# Mutating an antibody Fv against a protein-tyrosine-phosphatase

Target, a protein-tyrosine-phosphatase from Alphaproteobacteria: MTSRILFVCLGNICRSPAAEGVLRHKAPHLQIDSAGTSDWHAGEPPYVPMQHAALRRGYNITEQVARPFHPVDFNRFDMILVMDGRNLADVEAQRPPGNLTPVKRFAPFAGRDVGDVPDPYYTGEFDAVLELIEAASDGLLATL

Starting Fv: VH: QITLKESGPTLVKPTQTLTLTCTVSGFSLTSYRVHWIRQPPGKALEWLGVINIYGRKKYNAAFMSRLTITKDNSKNQVVLTMNNMDPVDTATYYCARYSKGNYSFDYWGQGTLVTVSS VL: DIQMTQSPSSLSASVGDRVTITCKASQDTNDVLAWYQQKPGKAPKLLIYDVSKLATGVPDRFSGSGYGTDFTFTISSLQPEDIATYFCQQYFLDLITFGQGTKLEIK

The predicted pose of the binder on its target:
Amino acid sequence: MTSRILFVCLGNICRSPAAEGVLRHKAPHLQIDSAGTSDWHAGEPPYVPMQHAALRRGYNITEQVARPFHPVDFNRFDMILVMDGRNLADVEAQRPPGNLTPVKRFAPFAGRDVGDVPDPYYTGEFDAVLELIEAASDGLLATL
Amino acid sequence: QITLKESGPTLVKPTQTLTLTCTVSGFSLTSYRVHWIRQPPGKALEWLGVINIYGRKKYNAAFMSRLTITKDNSKNQVVLTMNNMDPVDTATYYCARYSKGNYSFDYWGQGTLVTVSS
Amino acid sequence: DIQMTQSPSSLSASVGDRVTITCKASQDTNDVLAWYQQKPGKAPKLLIYDVSKLATGVPDRFSGSGYGTDFTFTISSLQPEDIATYFCQQYFLDLITFGQGTKLEIK
């Protein structure tokens, strides 16, 4: 039974904290966390433009704190959801021997022809990313 | 009380290496980033670089070939090293605490004027 | 790299006047902008972050607004202690740029 979910992106300041906030709002019974494949922003809250876009949609992510992904996360979660192909490669490179925890891209759960969640840190398209995350969260929940 | 204080030489000769130390109090370098910023006399502030809580660095591209920032968490110190000083590098040098998530600097040291001349 | 251009470079106003300073970015920076006050011989003091949010302890006569590339800093009623140089600061892709400053004097 999947009850513990980890979202992973590069910096843990845009995509993964947004996904954590959206899914927590929709399914508060799940244990949900997020992490980054880089430690660059460790200790930082989510990127303020992402906080603003999330809040306009009713999601408060302001208390989250960026942290690096760790190999122990494979044992702490039932499913790890990554935002893009590079996130996938970086997470898989850290898999402990014998661990079978599923690692999957998140965007395909939206039921669209989209494989990745674009990084709004570079594109500036925070609302579009949140809409995709909402759709992917609904699709994910339909499978649980 | 949160404080930052810059210390080091106030006069260096051209081509010499500048080393400045920022000593912080009232917060931990394991929790907050510290940036180096300078201000040439009568001119705009120039961002030099940053060290994050895990010791990763980013530098302004204009200075990155001669700039190093390091820190010692246990001594509450962030150190700026700048090679090959030139008279145009004469400035007041500040260290500043990054305000988490606000993309701004909520506490600054008082600054130290470094003059580069023969 | 991002360049920040402030207008005007200097300004003279009377106590009680409304003062407006603008800052223009060379490209969109996702509306991440701060404003600082610097008195002679002193370090900058943060007044406004995130375009419009007041830093702790800052009087509400100070305000900020703007979006895209055009940002405005306002003092609604100038006080004698507001004599200083004011400048904007942007953040984009972990890089930081400051405006050149606006020197504010009392008539």
């Amino acid at each position: 039974m999947t009850s513990r979910i980890l979202f992973v992106c590069l910096g843990n300041i845009c995509r993964s904290p947004a996904a954590e906030g959206v899914l927590r709002h929709k399914a508060p019974h799940l244990q949900i966390d997020s992490a980054g494949t880089s430690d660059w922003h460790a200790g930082e809250p989510p990127y303020v433009p992402m906080q603003h876009a999330a809040l306009r949609r009713g999601y408060n992510i302001t208390e989250q704190v960026a942290r690096p992904f760790h190999p122990v996360d494979f044992n702490r979660f039932d499913m790890i959801l990554v935002m893009d192909g590079r996130n996938l490669a970086d997470v898989e490179a850290q898999r402990p021997p014998g661990n079978l925890t599923p690692v999957k891209r998140f965007a395909p759960f939206a039921g669209r022809d989209v494989g990745d969640v674009p990084d709004p840190y570079y594109t500036g398209e925070f609302d579009a990313v949140l809409e995709l995350i909402e759709a992917a969260s609904d699709g994910l929940l339909a499978t649980l | 009380q949160i404080t930052l204080k810059e210390s080091g030489p106030t006069l260096v000769k051209p081509t010499q290496t500048l080393t400045l130390t920022c000593t912080v109090s009232g917060f931990s370098l394991t929790s907050y980033r510290v940036h180096w910023i300078r201000q040439p006399p009568g001119k705009a502030l120039e961002w030099l670089g940053v060290i994050n809580i895990y010791g990763r660095k980013k530098y302004n591209a204009a200075f990155m070939s001669r700039l190093t920032i390091t820190k010692d968490n246990s001594k509450n110190q962030v150190v700026l090293t700048m090679n090959n000083m030139d008279p145009v590098d004469t400035a007041t040098y500040y260290c500043a605490r990054y305000s988490k998530g606000n993309y701004s600097f909520d506490y600054w040291g008082q600054g130290t004027l470094v003059t580069v001349s023969s | 790299d991002i360049q920040m251009t402030q207008s005007p470079s200097s300004l003279s106003a009377s106590v009680g006047d409304r003062v407006t300073i603008t800052c223009k970015a060379s490209q969109d920076t996702n509306d991440v902008l701060a404003w600082y006050q610097q008195k002679p011989g002193k370090a900058p003091k943060l007044l406004i972050y995130d375009v419009s949010k007041l830093a702790t302890g800052v009087p509400d006569r100070f305000s900020g607004s703007g979006y895209g590339t055009d940002f405005t800093f306002t003092i609604s009623s100038l006080q004698p202690e507001d004599i200083a140089t004011y400048f904007c600061q942007q953040y984009f892709l972990d890089l930081i740029t400051f405006g050149q400053g606006t020197k504010l004097e009392i008539k």

The site centred on a target loop running from Asp39 to Tyr47, alongside the helical residues Val48, Pro49, Tyr121, Tyr122 and Phe126. The heavy chain gathered around target Trp40, while the light chain covered target Tyr121 and its surroundings.

All structures and binding outcomes here were computed, not measured. Numbering is sequential along each chain rather than by an antibody scheme. Each step started from, and was compared with, the best design so far, called the parent.

## CDR-H3 and CDR-L3

Step 1 made heavy Gly101Lys, at a CDR-H3 glycine that grazed target Glu44, Pro45 and Val48. The binder was predicted to end up binding worse. No reliable pose emerged, so the lysine's contacts were unknown; a long side chain may have fitted poorly so close to the target loop.

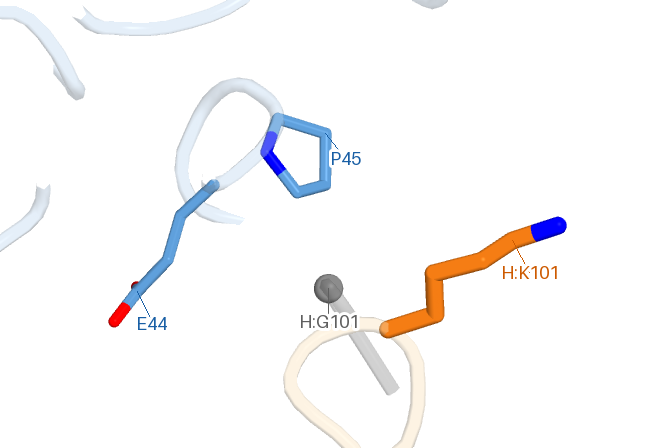
Heavy Gly101Lys near target Glu44 and Pro45, with the old side chain in gray, the new one in orange and target residues in blue. Dashes in these pictures mark polar contacts in a single prediction; some don't hold up in repeat predictions, and the text doesn't count them.

Step 2 made light Tyr91Ile in CDR-L3, where the tyrosine hydrogen-bonded to target Tyr121. Predicted binding afterwards was far weaker. The variant could not be placed with confidence. Isoleucine has neither a hydroxyl nor an aromatic ring, and either loss could have mattered.

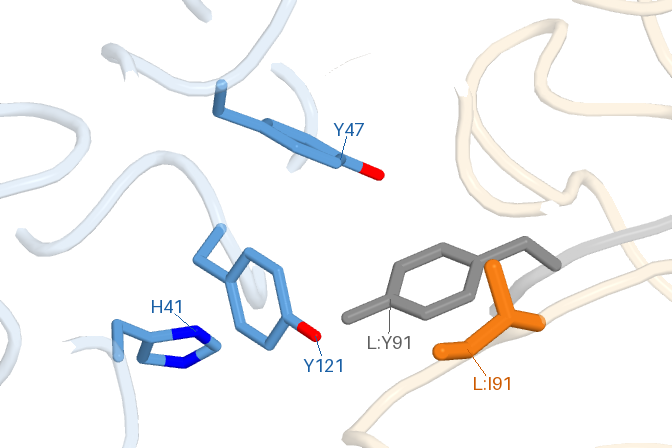
Light Tyr91Ile with target His41, Tyr47 and Tyr121.

Step 3 made heavy Asn102Tyr, at a CDR-H3 position with no lasting target contact. The mutation was expected to leave the Fv better able to bind, and this variant became the parent. The tyrosine made no lasting contact either, so the contacts did not explain the gain.

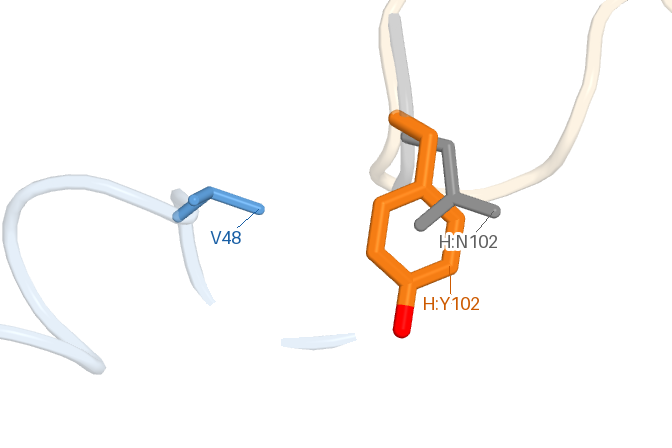
Heavy Asn102Tyr with target Val48.

## CDR-L1 and the edge of CDR-H2

Step 4 made light Val32Leu in CDR-L1, where the parent's valine rested against target Pro49. The modelled binder ended up binding worse, and the parent stayed. Leucine reached both target Tyr47 and Pro49, and light Asn30 gained a hydrogen bond to target Tyr47, but light Tyr91 lost its packing against that ring. The rearrangement may have cost more than it returned.

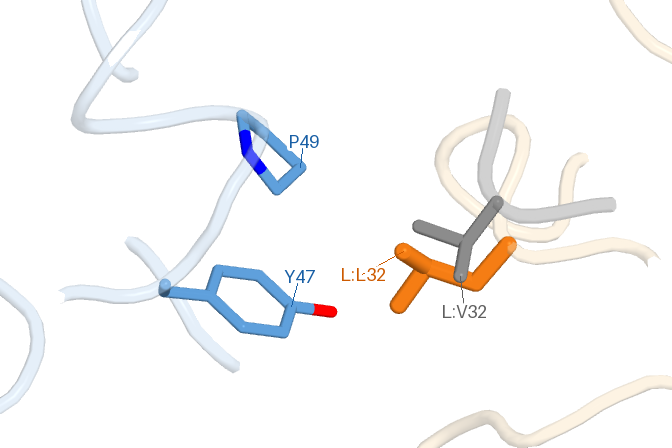
Light Val32Leu with target Tyr47 and Pro49.

Step 5 combined heavy Lys58Arg, light Asn30Glu and light Val32Leu. The old residues lay against target Trp40, Phe126 and Pro49, respectively. Computed binding after these mutations was stronger, and all three were carried forward.

Heavy Arg58 stayed on target Trp40, light Glu30 met target Pro49 and Phe126, and light Leu32 leaned on target Tyr47, which again lost its packing with light Tyr91. Since the leucine alone had been unfavorable, the gain probably depended on one or both companions, but neither was tested alone.

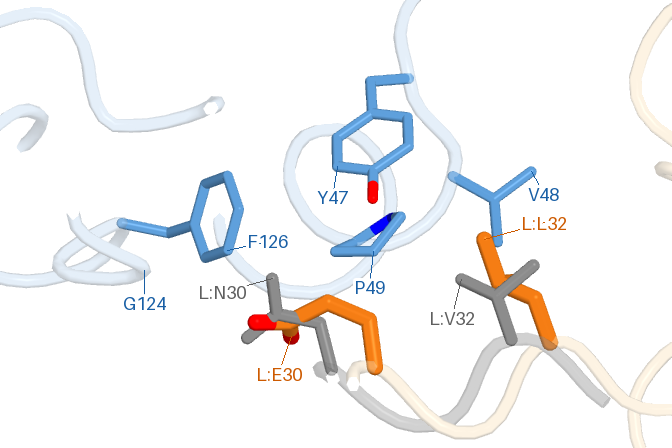
Light Asn30Glu and Val32Leu with target Tyr47, Val48, Pro49, Gly124 and Phe126.

## The heavy chain along the target loop

Step 6 repeated heavy Gly101Lys on the new parent, whose glycine brushed target Pro45 and Val48. The mutation was predicted to leave the Fv far less able to bind. Again there was no trustworthy pose, and poor fit remained only an inference.

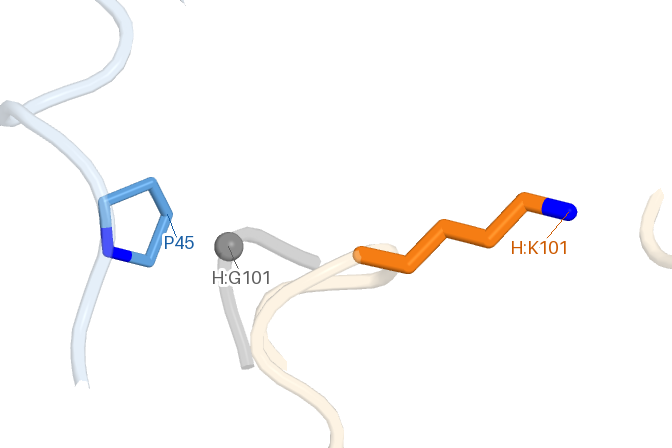
Heavy Gly101Lys, laid onto the earlier design's pose, near target Pro45.

Step 7 made heavy Arg56Ser in CDR-H2. The arginine had packed against target Asp39 and Trp40 and formed a salt bridge with the aspartate. The binder ended up binding better in the prediction and became the parent. Serine hydrogen-bonded to target Asp39 and kept contact with target Trp40, while heavy Asn52 gained a hydrogen bond to the same aspartate. A short polar side chain may have allowed a closer network worth more than a flexible salt bridge.

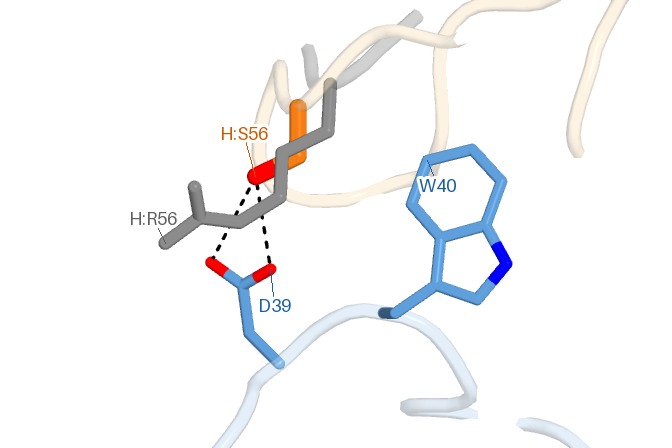
Heavy Arg56Ser with target Asp39 and Trp40.

Step 8 put heavy Gly101Lys into this parent, where the glycine still skimmed target Pro45 and Val48. Modelled binding afterwards was weaker. The lysine only grazed target Val48, although neighbouring heavy Lys100 now packed against target Pro45. The added side chain apparently shifted CDR-H3 while contributing little itself.

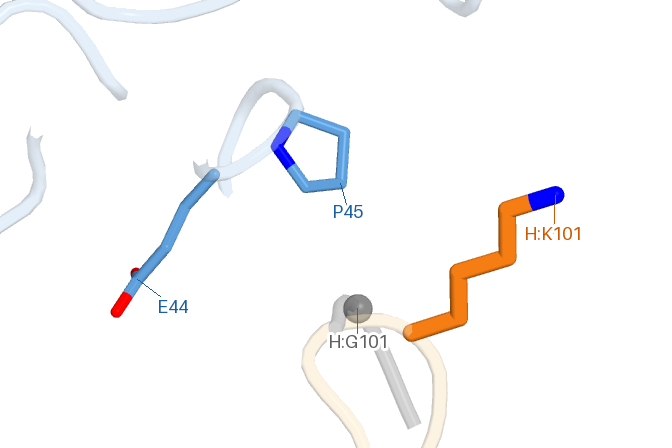
Heavy Gly101Lys with target Glu44 and Pro45.

Step 9 made heavy Tyr32Phe, at a CDR-H1 residue without persistent target contact. The variant was expected to be about as able to bind as the parent, and was not kept. Phenylalanine also stayed clear of the target, suggesting that the hydroxyl mattered little.

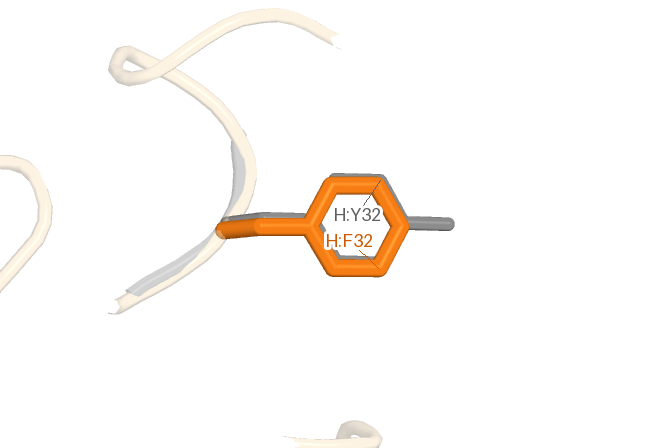
Heavy Tyr32Phe, with no target residue near enough to draw.

Step 10 made heavy Gly55Asp, at a CDR-H2 glycine that did not steadily engage the target. The binder was computed to end up binding about as well as before, so the parent stood. Aspartate found no target partner, and its charge presumably faced solvent.

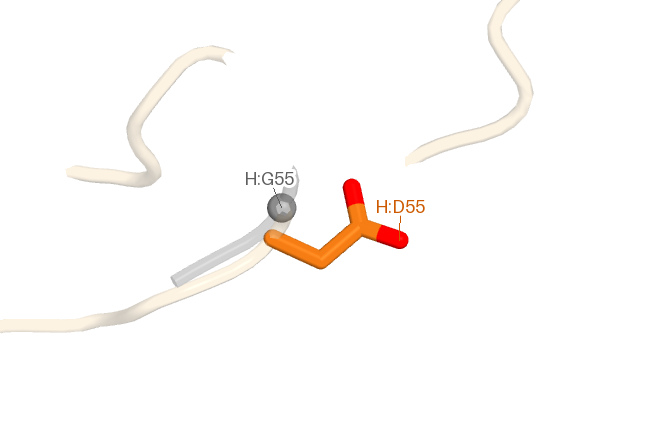
Heavy Gly55Asp, with no target residue within drawing range.

Step 11 made heavy Gly101Ile, replacing the glycine that lightly touched target Pro45 and Val48. Predicted binding after this mutation was far weaker. Isoleucine hardly met target Val48, while heavy Lys100 gained packing against target Pro45 and a hydrogen bond to the backbone of target Gly43. With both a charged and a hydrophobic replacement disfavored, the position likely needed glycine's small size or backbone freedom.

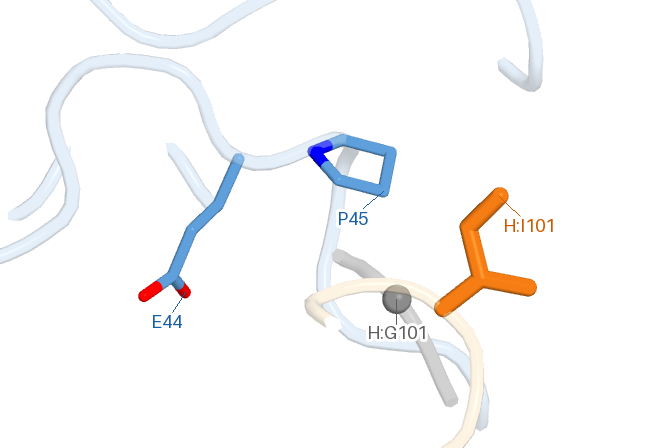
Heavy Gly101Ile with target Glu44 and Pro45.

## Around target Trp40

Step 12 combined heavy Asn52His, heavy Ser56Val and light Asp94Trp. All three old residues packed against target Trp40. Heavy Asn52 also hydrogen-bonded to target Asp39 and the backbone of Asp39 and Trp40, heavy Ser56 to target Asp39, and light Asp94 to target Trp40 and Tyr121.

The combination was predicted to leave the Fv far less able to bind. No dependable pose was obtained. Larger side chains probably disrupted the polar network, though the loss could not be assigned to any single mutation.

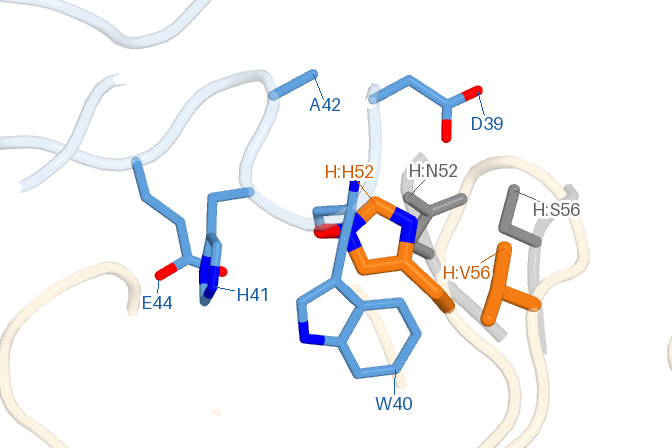
Heavy Asn52His and Ser56Val with target Asp39, Trp40, His41, Ala42 and Glu44.

## CDR-L1 and CDR-H1

Step 13 made light Glu30Leu. In this parent, the glutamate had only glancing contact with target Tyr47, Pro49, Gly124 and Phe126. The modelled binder ended up binding worse, even though leucine packed against target Tyr47, Pro49 and Phe126. That added contact did not explain the loss; a polar residue may have better suited this edge of the interface.

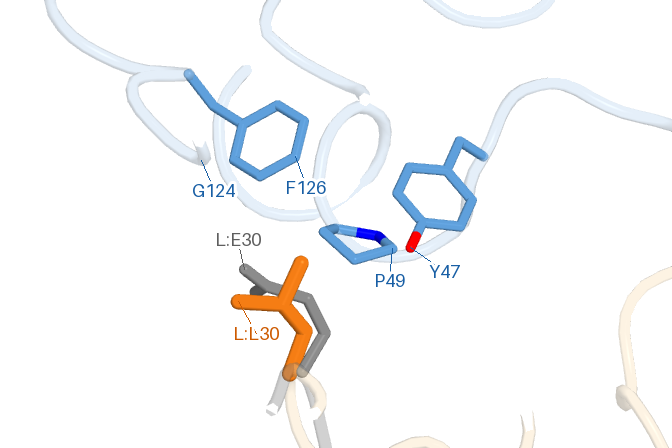
Light Glu30Leu with target Tyr47, Pro49, Gly124 and Phe126.

Step 14 made heavy Arg33Tyr. The arginine lay against target Trp40, hydrogen-bonded to its backbone and formed a salt bridge with target Glu44. Computed binding afterwards was weaker. Tyrosine hydrogen-bonded to the backbone of target Trp40, His41 and Ala42 and packed against target His41 and Glu44. However, the salt bridge was gone, and heavy Asn52 lost a hydrogen bond to target Asp39. Those losses likely outweighed the new backbone bonds.

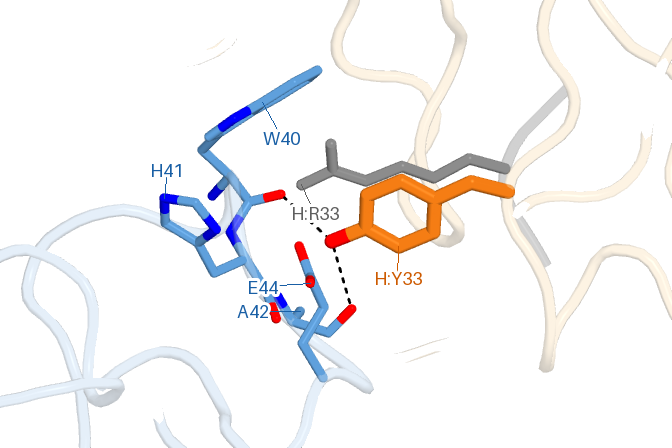
Heavy Arg33Tyr with target Trp40, His41, Ala42 and Glu44.

## The whole interface

The best design was the parent from step 7, carrying heavy Arg56Ser, Lys58Arg and Asn102Tyr with light Asn30Glu and Val32Leu. It was predicted to bind far better than the starting Fv, with moderate confidence in the modelled interface.

Final Fv: VH: QITLKESGPTLVKPTQTLTLTCTVSGFSLTSYRVHWIRQPPGKALEWLGVINIYGSKRYNAAFMSRLTITKDNSKNQVVLTMNNMDPVDTATYYCARYSKGYYSFDYWGQGTLVTVSS VL: DIQMTQSPSSLSASVGDRVTITCKASQDTEDLLAWYQQKPGKAPKLLIYDVSKLATGVPDRFSGSGYGTDFTFTISSLQPEDIATYFCQQYFLDLITFGQGTKLEIK

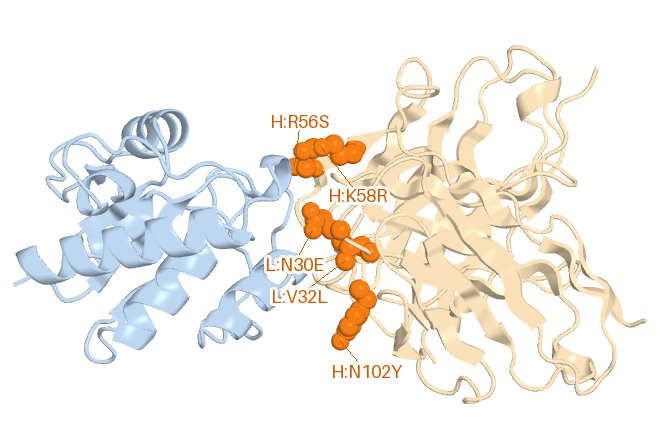
The final complex, with the target in pale blue, the binder in pale orange and side chains that differ from the start as orange spheres.

The predictions favored a binder that surrounded target Trp40 and hydrogen-bonded to target Tyr121. On the heavy chain, that meant a positive Arg33 opposite target Glu44, short polar Asn52 and Ser56 beside target Asp39, and Val50 and Arg58 against the tryptophan. On the light chain, Tyr91 supplied an aromatic hydrogen-bond partner for target Tyr121, and Asp94 bridged target Trp40 and Tyr121. Heavy Ile53, Tyr54 and Tyr103 and light Leu93 added hydrophobic packing but were never varied.

The predictions also favored glycine at heavy 101, tyrosine at heavy 102 and glutamate over leucine at light 30, while leucine at light 32 was accepted only in combination. They argued against bulk at heavy 101, replacing heavy Arg33 or light Tyr91, and enlarging several residues around target Trp40 at once. Extra contacts alone did not ensure stronger predicted binding.